The target is 1-(5-phosphoribosyl)-5-[(5-phosphoribosylamino)methylideneamino] imidazole-4-carboxamide isomerase.

Target sequence: MIIPALDLIDGTVVRLHQGDYGKQRDYGNDPLPRLQDYAAQGAEVLHLVDLTGAKDPAKRQIPLIKTLVAGVNVPVQVGGGVRSEEDVAALLEAGVARVVVGSTAVKSQDMVKGWFERFGADALVLALDVRIDEQGNKQVAVSGWQENSGVSLEQLVETYLPVGLKHVLCTDISRDGTLAGSNVSLYEEVCARYPQVAFQSSGGIGDIDDVAALRGTGVRGVIVGRALLEGKFTVKEAIACWQNA

Starting minibinder sequence: GLEGKIKYIEYVMLRNLSNYPLTEKEVEQIEQIAKELAIESEGDVSDREIMAYYAKKMKEYNQ

Predicted complex (target, then binder):
């Protein structure tokens, strides 16, 4: 499936100065009409990143998130600096379907495994930032991409399988936000190795051909953010491409 | 303009770091890094250049 994404800061959609202002169908900085339009075009899941909450958990945009979730008829998954059980509980109480957990899942594995027990595996997405080294090893990055964790993607997935790990958002961090295409071979490999895990791809979607390149890899979701905001293609076009229509 | 370039650079860093719980100090450092890179660079900077510059500056801060 195609999973449209928005980044949110201070109540609005994060906008870049690079060409976003000339479009006649521009919904401006208001996230709700844009998410409703994505759902109307056929999106079955939406992805949000709360950059305000990523900067300061005490300012997490819970009232906004609650309004956005109530305003659409599809599941919404939300990330942004999730570091505690209280963060997860607050997002789920707001009506979020899945909470996206990044470096906390790498640095505090026992605590996050406890969240699987409390909230259920369907409520959690592990966001794993992967750097492929010269030997082809999938190194999981931590500390803001500054260093590798010493843990491979495989080691991390396998330690979470016993607690029912179901959803993994996997990013090749050399390609996120670049519009330069996705690492197809990465997704082919991990989907074949862990068929019980629903992998979502992130990063490198710059045009419709990048969506087509992920067809047949086994990924269950393709996160698309910047390309939609830049008008490279529509959600409807991406879904049609994904279905090979 | 310069202000728009600073905000773009800051956004790229925040988005790429959104999965990491940032401290107040790290947020201040990101804001400063965005200003420095916007001033030092000629024209547009790629997301890759931004994150490489971020990594370099954070190494300097953590010495």

Every structure and binding outcome described here is predicted by computation, and none has been measured.

## Trial 1: Two tyrosines and two charges

What does p.Tyr8Asp/p.Arg15Phe/p.Tyr20Phe/p.Asp47Ala do to the starting binder, the first baseline? Binder Tyr8 touches target Leu16 and Gln18, Arg15 lies against target Asp7, and Asp47 forms a salt bridge with target Arg226. Tyr20 rests along the target's 142–145 stretch and hydrogen-bonds to its Asp129.

Prediction: The variant is expected to bind far worse, and it cannot be placed reliably on the target. Lost packing and lost polar bonds may both contribute.

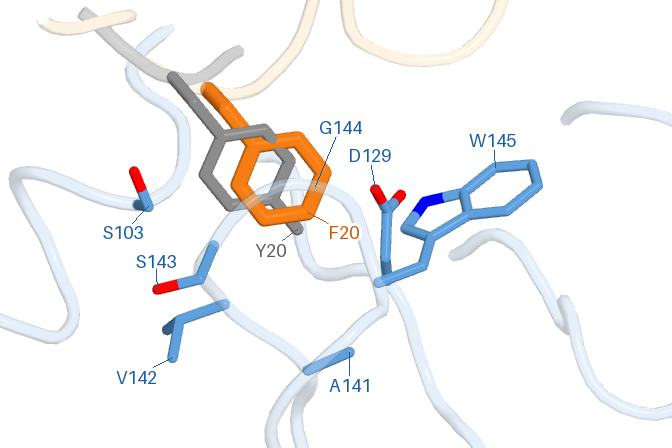
The p.Tyr20Phe swap, old side chain in gray and new in orange, with target residues including Asp129 and Trp145 in blue. Here and below, any dashes link polar atoms that lie close in one sampled model; the text counts only contacts that most of the models share.

## Trial 2: Positions 14, 18, 20 and 51

How does p.Leu14Phe/p.Ser18Leu/p.Tyr20Thr/p.Met51Phe fare? Binder Leu14 touches target Leu51 and Lys55, Ser18 shares a backbone hydrogen bond with target Gly81, and both Tyr20 and Met51 meet target Trp145.

Prediction: Computed affinity falls steeply, leaving no trustworthy arrangement to inspect. Three larger side chains could crowd the site, while threonine cannot fill a tyrosine's space, but these effects are not separated.

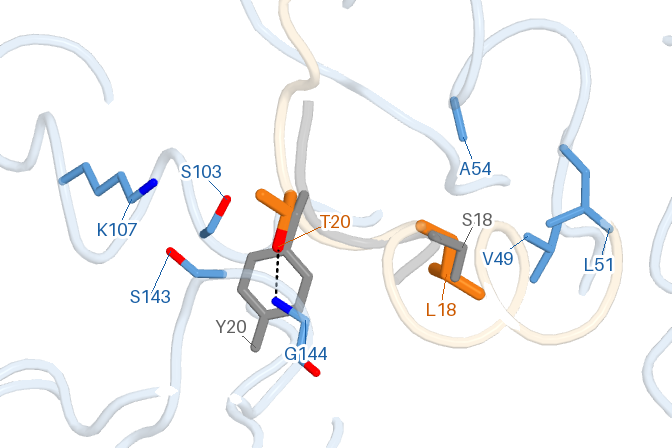
The p.Tyr20Thr/p.Ser18Leu swaps with target Val49, Leu51, Ser103 and Gly144.

## Trial 3: A longer acid at 47

Binder Asp47 pairs with target Arg226. What happens when p.Asp47Glu lengthens it by one carbon?

Prediction: Modelled affinity is about the same, and the baseline stays. Glu47 keeps the salt bridge, suggesting that either acid can reach the flexible arginine. Binder Tyr11 loses its hydrogen bond to target Asp7 at no evident cost.

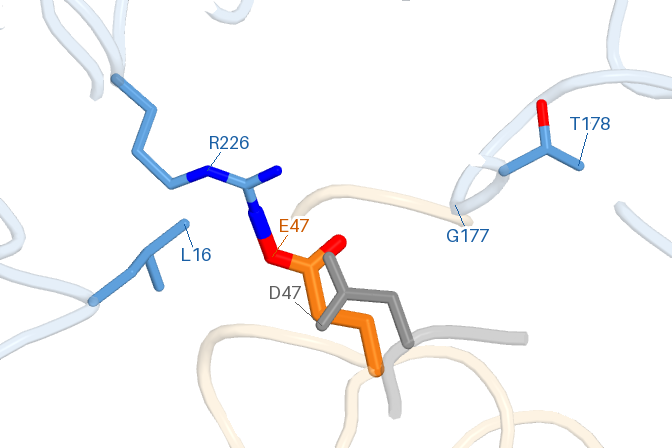
The p.Asp47Glu swap with target Leu16, Thr178 and Arg226.

## Trial 4: Helix 1 and the following loop

What follows from p.Tyr11Ile/p.Arg15Asn/p.Ser18Phe/p.Tyr20Met? Binder Tyr11 sits against target Val14, Leu16 and Leu51 and, like Arg15, touches target Asp7. Ser18 and Tyr20 hydrogen-bond to target Gly81 and Asp129, respectively.

Prediction: The set is predicted to diminish binding greatly, and the binder's position becomes uncertain. Removing two well-packed aromatic rings is a plausible cause, though no single swap can be blamed.

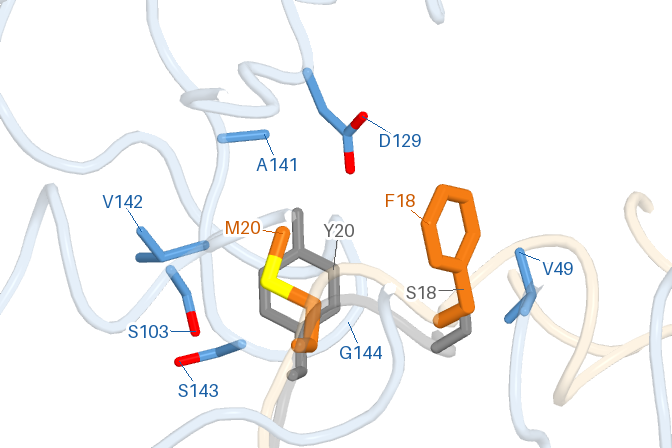
The p.Tyr20Met/p.Ser18Phe swaps with target Val49, Ser103, Asp129 and Val142.

## Trial 5: Arginine at 55

Ala55, in the binder's third helix, has no consistent contact with the target. What does p.Ala55Arg do?

Prediction: Expected binding hardly changes, so alanine stays. Arg55 comes near target Arg131, another positive charge, while binder Leu17 picks up contact with target Trp145. The longer side chain seems to find no complementary partner.

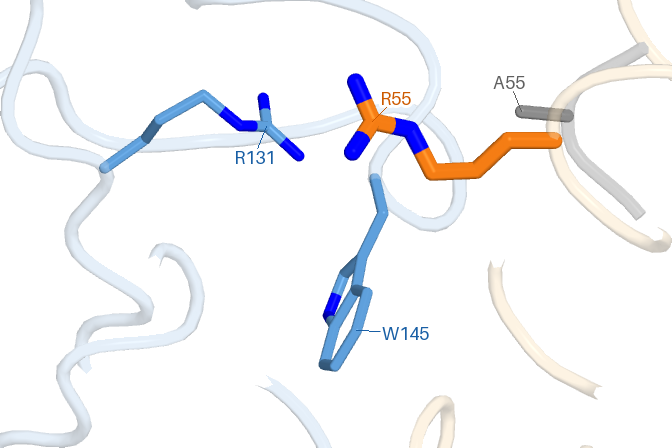
The p.Ala55Arg swap with target Arg131 and Trp145.

## Trial 6: Histidine at 16

Binder Asn16, in helix 1, lies against target Trp145 and makes a backbone hydrogen bond with it. How does p.Asn16His compare?

Prediction: This variant is predicted to bind far more weakly. No dependable complex emerges to show why, but the bulkier ring may not fit where the compact amide sits.

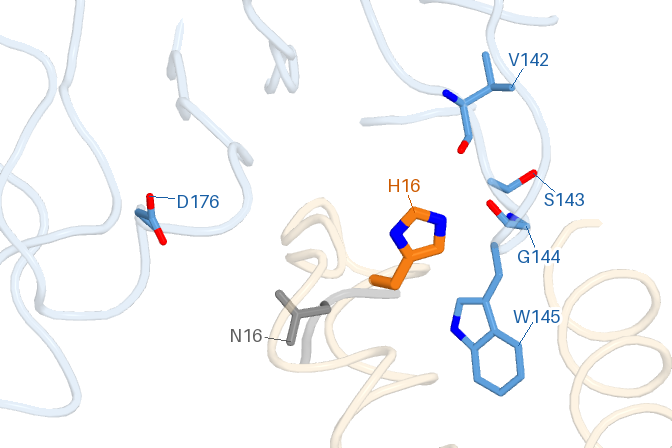
The p.Asn16His swap with target Gly144, Trp145 and Asp176.

## Trial 7: An acid at 11

What is the effect of p.Tyr11Asp, which replaces the helix 1 ring lying among target Asp7, Val14, Leu16 and Leu51?

Prediction: Computed affinity falls. Of those target contacts, Asp11 retains only Val14. A short, charged side chain probably covers this largely nonpolar patch poorly, and it may also repel target Asp7.

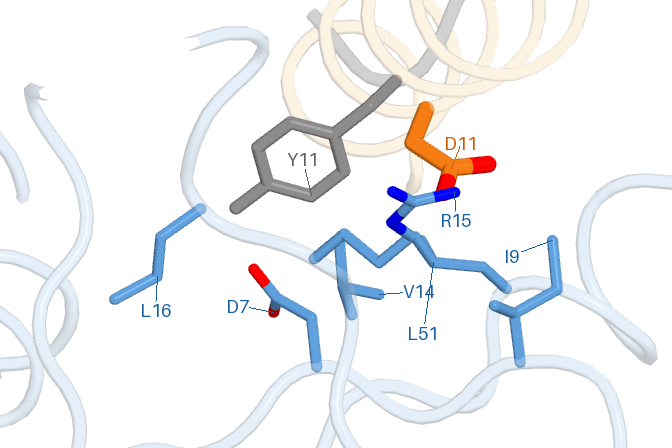
The p.Tyr11Asp swap with target Asp7, Val14, Leu16 and Leu51.

## Trial 8: A longer acid at 44

Asp44, in the binder loop before helix 3, only grazes target Gln18. Does p.Asp44Glu make a difference?

Prediction: The variant is expected to bind about as well as the baseline and is not kept. Glu44 settles against Gln18, and binder Lys5 and Tyr8 reach target Tyr21, but Asn16 loses its hydrogen bond to target Trp145. The changes may offset one another.

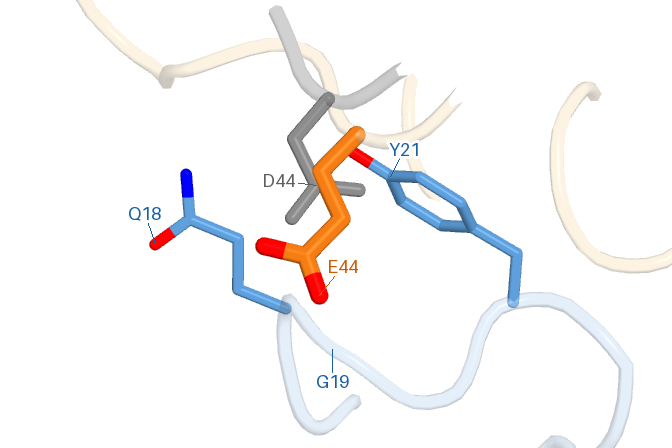
The p.Asp44Glu swap with target Gln18, Gly19 and Tyr21.

## Trial 9: An acid at 21

Pro21, in the binder loop after helix 1, leans on target Arg83. What comes of p.Pro21Asp?

Prediction: The swap is predicted to boost binding and enters the baseline. Asp21 keeps the contact with target Arg83, adds a salt bridge to it, and hydrogen-bonds to target Ser103 and Thr104. An acid likely suits this positive, polar spot, and releasing proline's backbone constraint may help the loop settle.

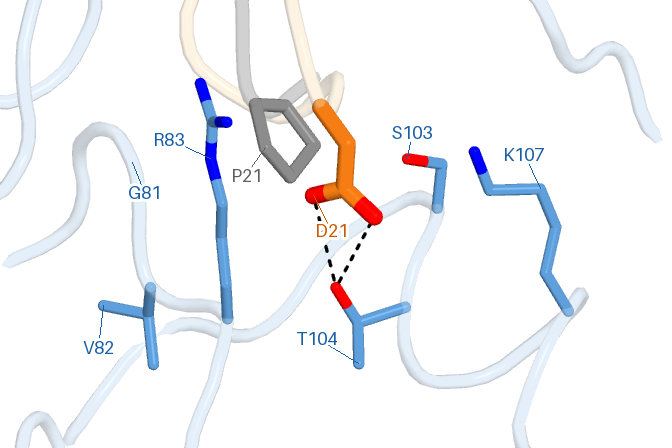
The p.Pro21Asp swap with target Arg83, Ser103 and Thr104.

## Trial 10: Along helix 1

How does the new baseline respond to p.Lys5Leu/p.Tyr8Glu/p.Tyr11Phe/p.Leu14Ala? Binder Lys5 has no regular partner, while Tyr8 lines target residues 16–18 and hydrogen-bonds to target Arg226. Tyr11 covers target Ile9, Val14 and Leu16, and Leu14 meets target Leu51 and Lys55.

Prediction: It is expected to bind much worse, with no convincing fit to the target. Stripping nonpolar surface from positions 8 and 14 could be responsible, although the separate effects are unknown.

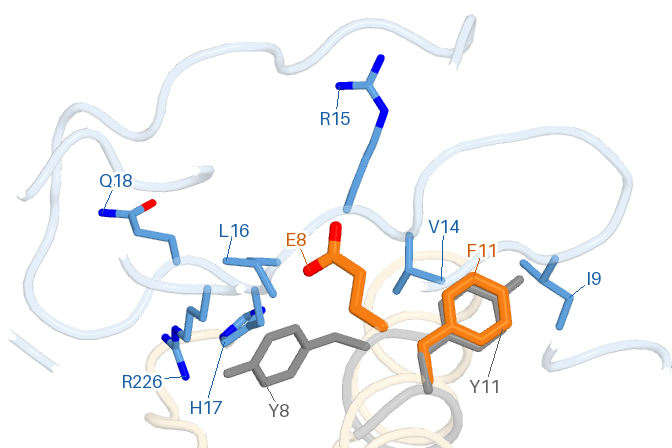
The p.Tyr8Glu/p.Tyr11Phe swaps with target Ile9, Val14, Leu16 and Arg226.

## Trial 11: Lysine at 22

Binder loop residue Leu22 hydrogen-bonds to target Arg83 through its backbone. What happens with p.Leu22Lys?

Prediction: Modelled affinity falls sharply. Lys22 keeps that bond and adds a backbone bond to target Ala54, but the binder shifts, losing the contacts of Leu14 with target Leu51 and Asn16 with target Trp145. Leucine may help shape the loop, or a positive charge may sit badly near Arg83.

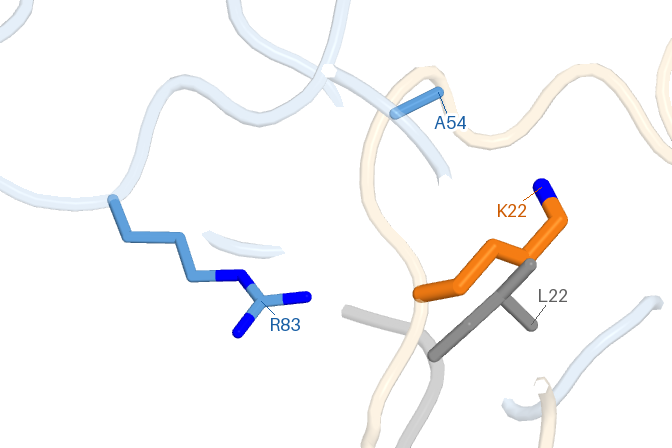
The p.Leu22Lys swap with target Ala54 and Arg83.

## Trial 12: Leucine at 55

Binder Ala55 still lacks a lasting contact with the target. What does p.Ala55Leu change?

Prediction: This design is predicted to bind more tightly and becomes the baseline. Leu55 nestles against target Trp145 and Gln146, and binder Tyr54 gains a hydrogen bond to that glutamine. Since arginine made little difference here, the benefit probably comes from nonpolar bulk beside the tryptophan more than from length alone.

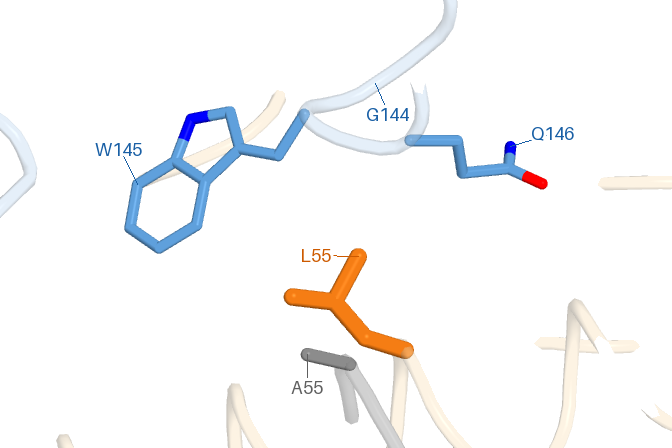
The p.Ala55Leu swap with target Gly144, Trp145 and Gln146.

## Trial 13: Tyrosine at 10

Glu10, in the binder's first helix, forms a salt bridge with target Lys55. How does p.Glu10Tyr fare?

Prediction: Computed affinity holds roughly level, and the baseline stands. Tyr10 hydrogen-bonds to Lys55, while binder Glu31 also loses its salt bridge to that lysine. Charge pairing here appears replaceable.

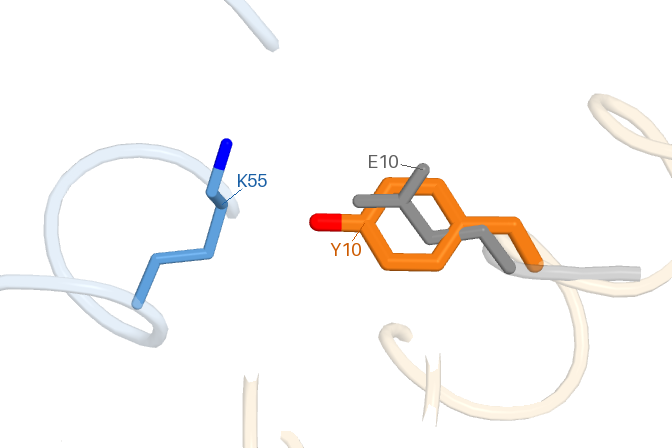
The p.Glu10Tyr swap with target Lys55.

## Trial 14: Arginine at 22

What does p.Leu22Arg do at the loop position whose backbone bonds to target Arg83?

Prediction: It is predicted to diminish binding severely. Arg22 hydrogen-bonds to the backbone of target Ala54, but the Arg83 bond disappears, as does the one between binder Ser18 and target Gly81. As with lysine, a long positive side chain seems to disturb how this region sits.

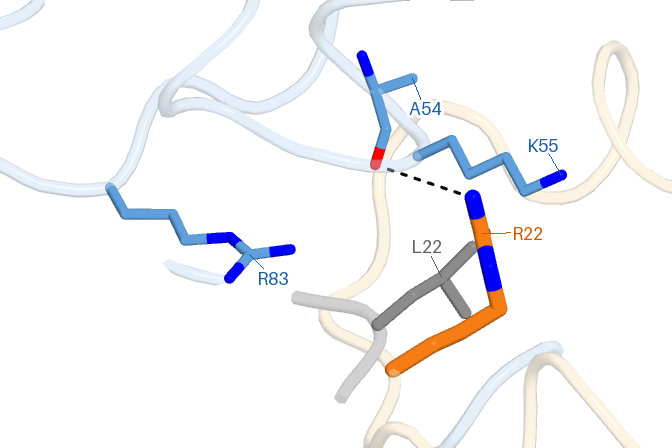
The p.Leu22Arg swap with target Ala54, Lys55 and Arg83.

## Trial 15: Positions 3, 10, 18 and 19

What results from p.Glu3Gln/p.Glu10Tyr/p.Ser18Ala/p.Asn19Phe? Binder Glu3 has no stable target contact, Glu10 pairs with target Lys55, and Ser18 bonds to target Gly81. Asn19 touches target Ala127 and makes backbone hydrogen bonds with target Ser103.

Prediction: Modelled affinity rises, and all four swaps join the baseline. Phe19 fits among target Val49, Gly79, Gly80, Val100 and Ala127 while keeping a backbone bond to Ser103. Ala18 preserves the Gly81 bond, Tyr10 rests on and hydrogen-bonds to Lys55, and Gln3 remains unengaged. Filling a nonpolar pocket with Phe19 is an appealing explanation, but that swap is not tested alone.

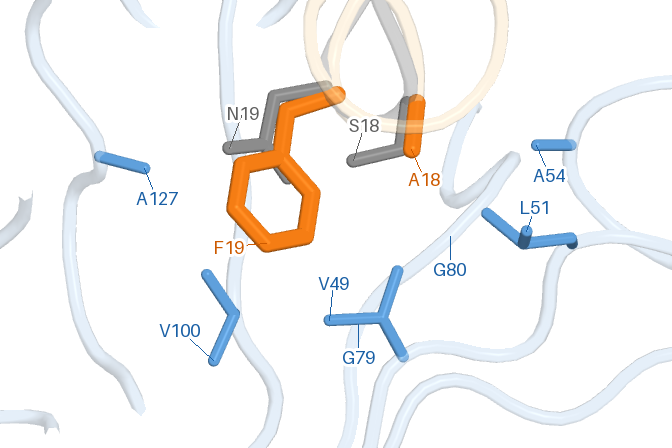
The p.Asn19Phe/p.Ser18Ala swaps with target Val49, Gly79, Gly80, Val100 and Ala127.

## Trial 16: Arginine at 22 in a new setting

Binder Leu22 still makes its backbone bond to target Arg83. How does p.Leu22Arg behave on this baseline?

Prediction: The variant is expected to bind worse, though the penalty is smaller than before. Arg22 again trades the Arg83 bond for one to target Ala54, and binder Tyr10 loses its hydrogen bond to target Lys55. The repeated loss suggests a poor match between arginine and this position.

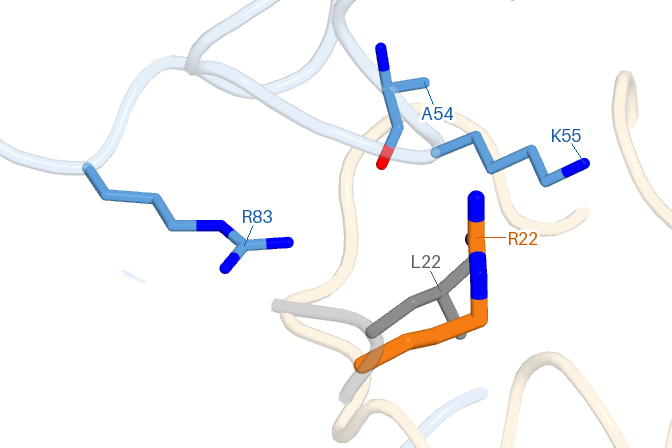
The p.Leu22Arg swap alongside target Ala54, Lys55 and Arg83.

## Trial 17: Positions 5, 21, 43 and 54

What about p.Lys5Arg/p.Asp21Tyr/p.Gly43Arg/p.Tyr54Glu? Binder Lys5 now touches target Tyr21, which Gly43 just brushes. Asp21 rests against target Arg83, though without its earlier salt bridge, and Tyr54 hydrogen-bonds to target Gly144 and Gln146.

Prediction: The combination is predicted to bind far more weakly, and its placement is too uncertain to read contacts from. Possible causes include losing the acid near Arg83, the ring at 54 or glycine's flexibility in the loop.

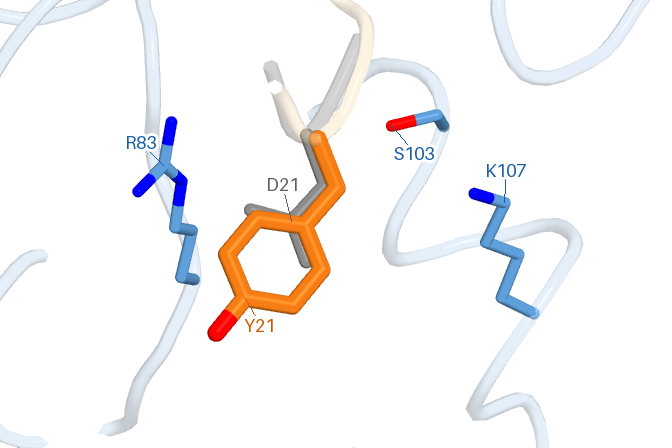
The p.Asp21Tyr swap with target Arg83, Ser103 and Lys107.

## Trial 18: Phenylalanine at 8

Binder Tyr8 lies against target Leu16, Gln18 and Tyr21. What happens when p.Tyr8Phe removes its hydroxyl?

Prediction: Expected affinity is essentially unchanged, so tyrosine stays. Phe8 keeps those contacts and adds target His17, which suggests that the ring does the work here.

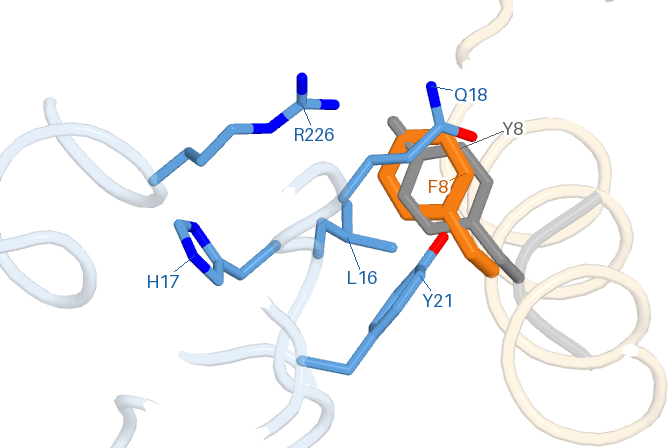
The p.Tyr8Phe swap with target Leu16, His17, Gln18 and Tyr21.

## Which design comes out best?

The baseline from trial 15 does, carrying p.Glu3Gln/p.Glu10Tyr/p.Ser18Ala/p.Asn19Phe/p.Pro21Asp/p.Ala55Leu. It is predicted to bind far better than the starting binder, and its interface is modelled with confidence.

Final sequence: GLQGKIKYIYYVMLRNLAFYDLTEKEVEQIEQIAKELAIESEGDVSDREIMAYYLKKMKEYNQ

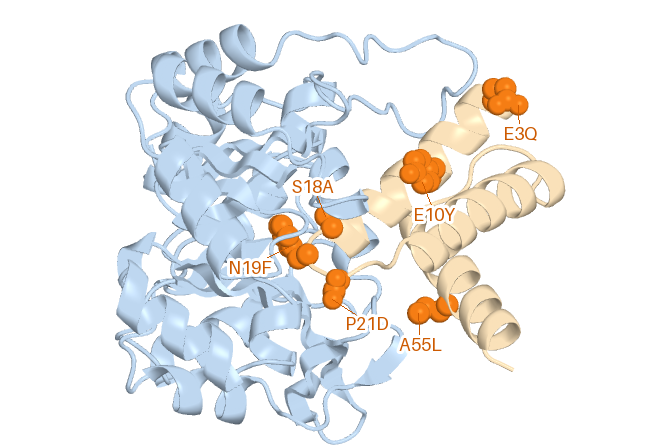
The whole final complex, with the target in pale blue, the binder in pale orange and side chains that differ from the start as orange spheres.

## What does this target want from a binder?

Along the binder's first helix, the predictions favor aromatic and nonpolar side chains: either tyrosine or phenylalanine at 8, Tyr11 over target Ile9, Val14 and Leu16, and Leu14 against target Leu51. Asparagine is strongly preferred to histidine at 16, while position 10 accepts glutamate or tyrosine opposite target Lys55.

In the following loop, the favored design bonds through its backbone to target Gly81, Ser103 and Arg83. It places Phe19 in a nonpolar pocket and Tyr20 against target Asp129 and Trp145, though neither position is tested alone. Aspartate at 21 improves predicted binding by itself, even if its salt bridge does not persist in the final model. Leucine is preferred at 22.

On the third helix, the predictions favor leucine at 55, joining Met51, Tyr54 and Met58 around target Gly144, Trp145 and Gln146. Either acid at 47 pairs with target Arg226.

The clearest things to avoid are aspartate at 11, histidine at 16, and lysine or arginine at 22. Every combination that replaces an interface tyrosine also lowers predicted affinity sharply, although the accompanying swaps may share the blame.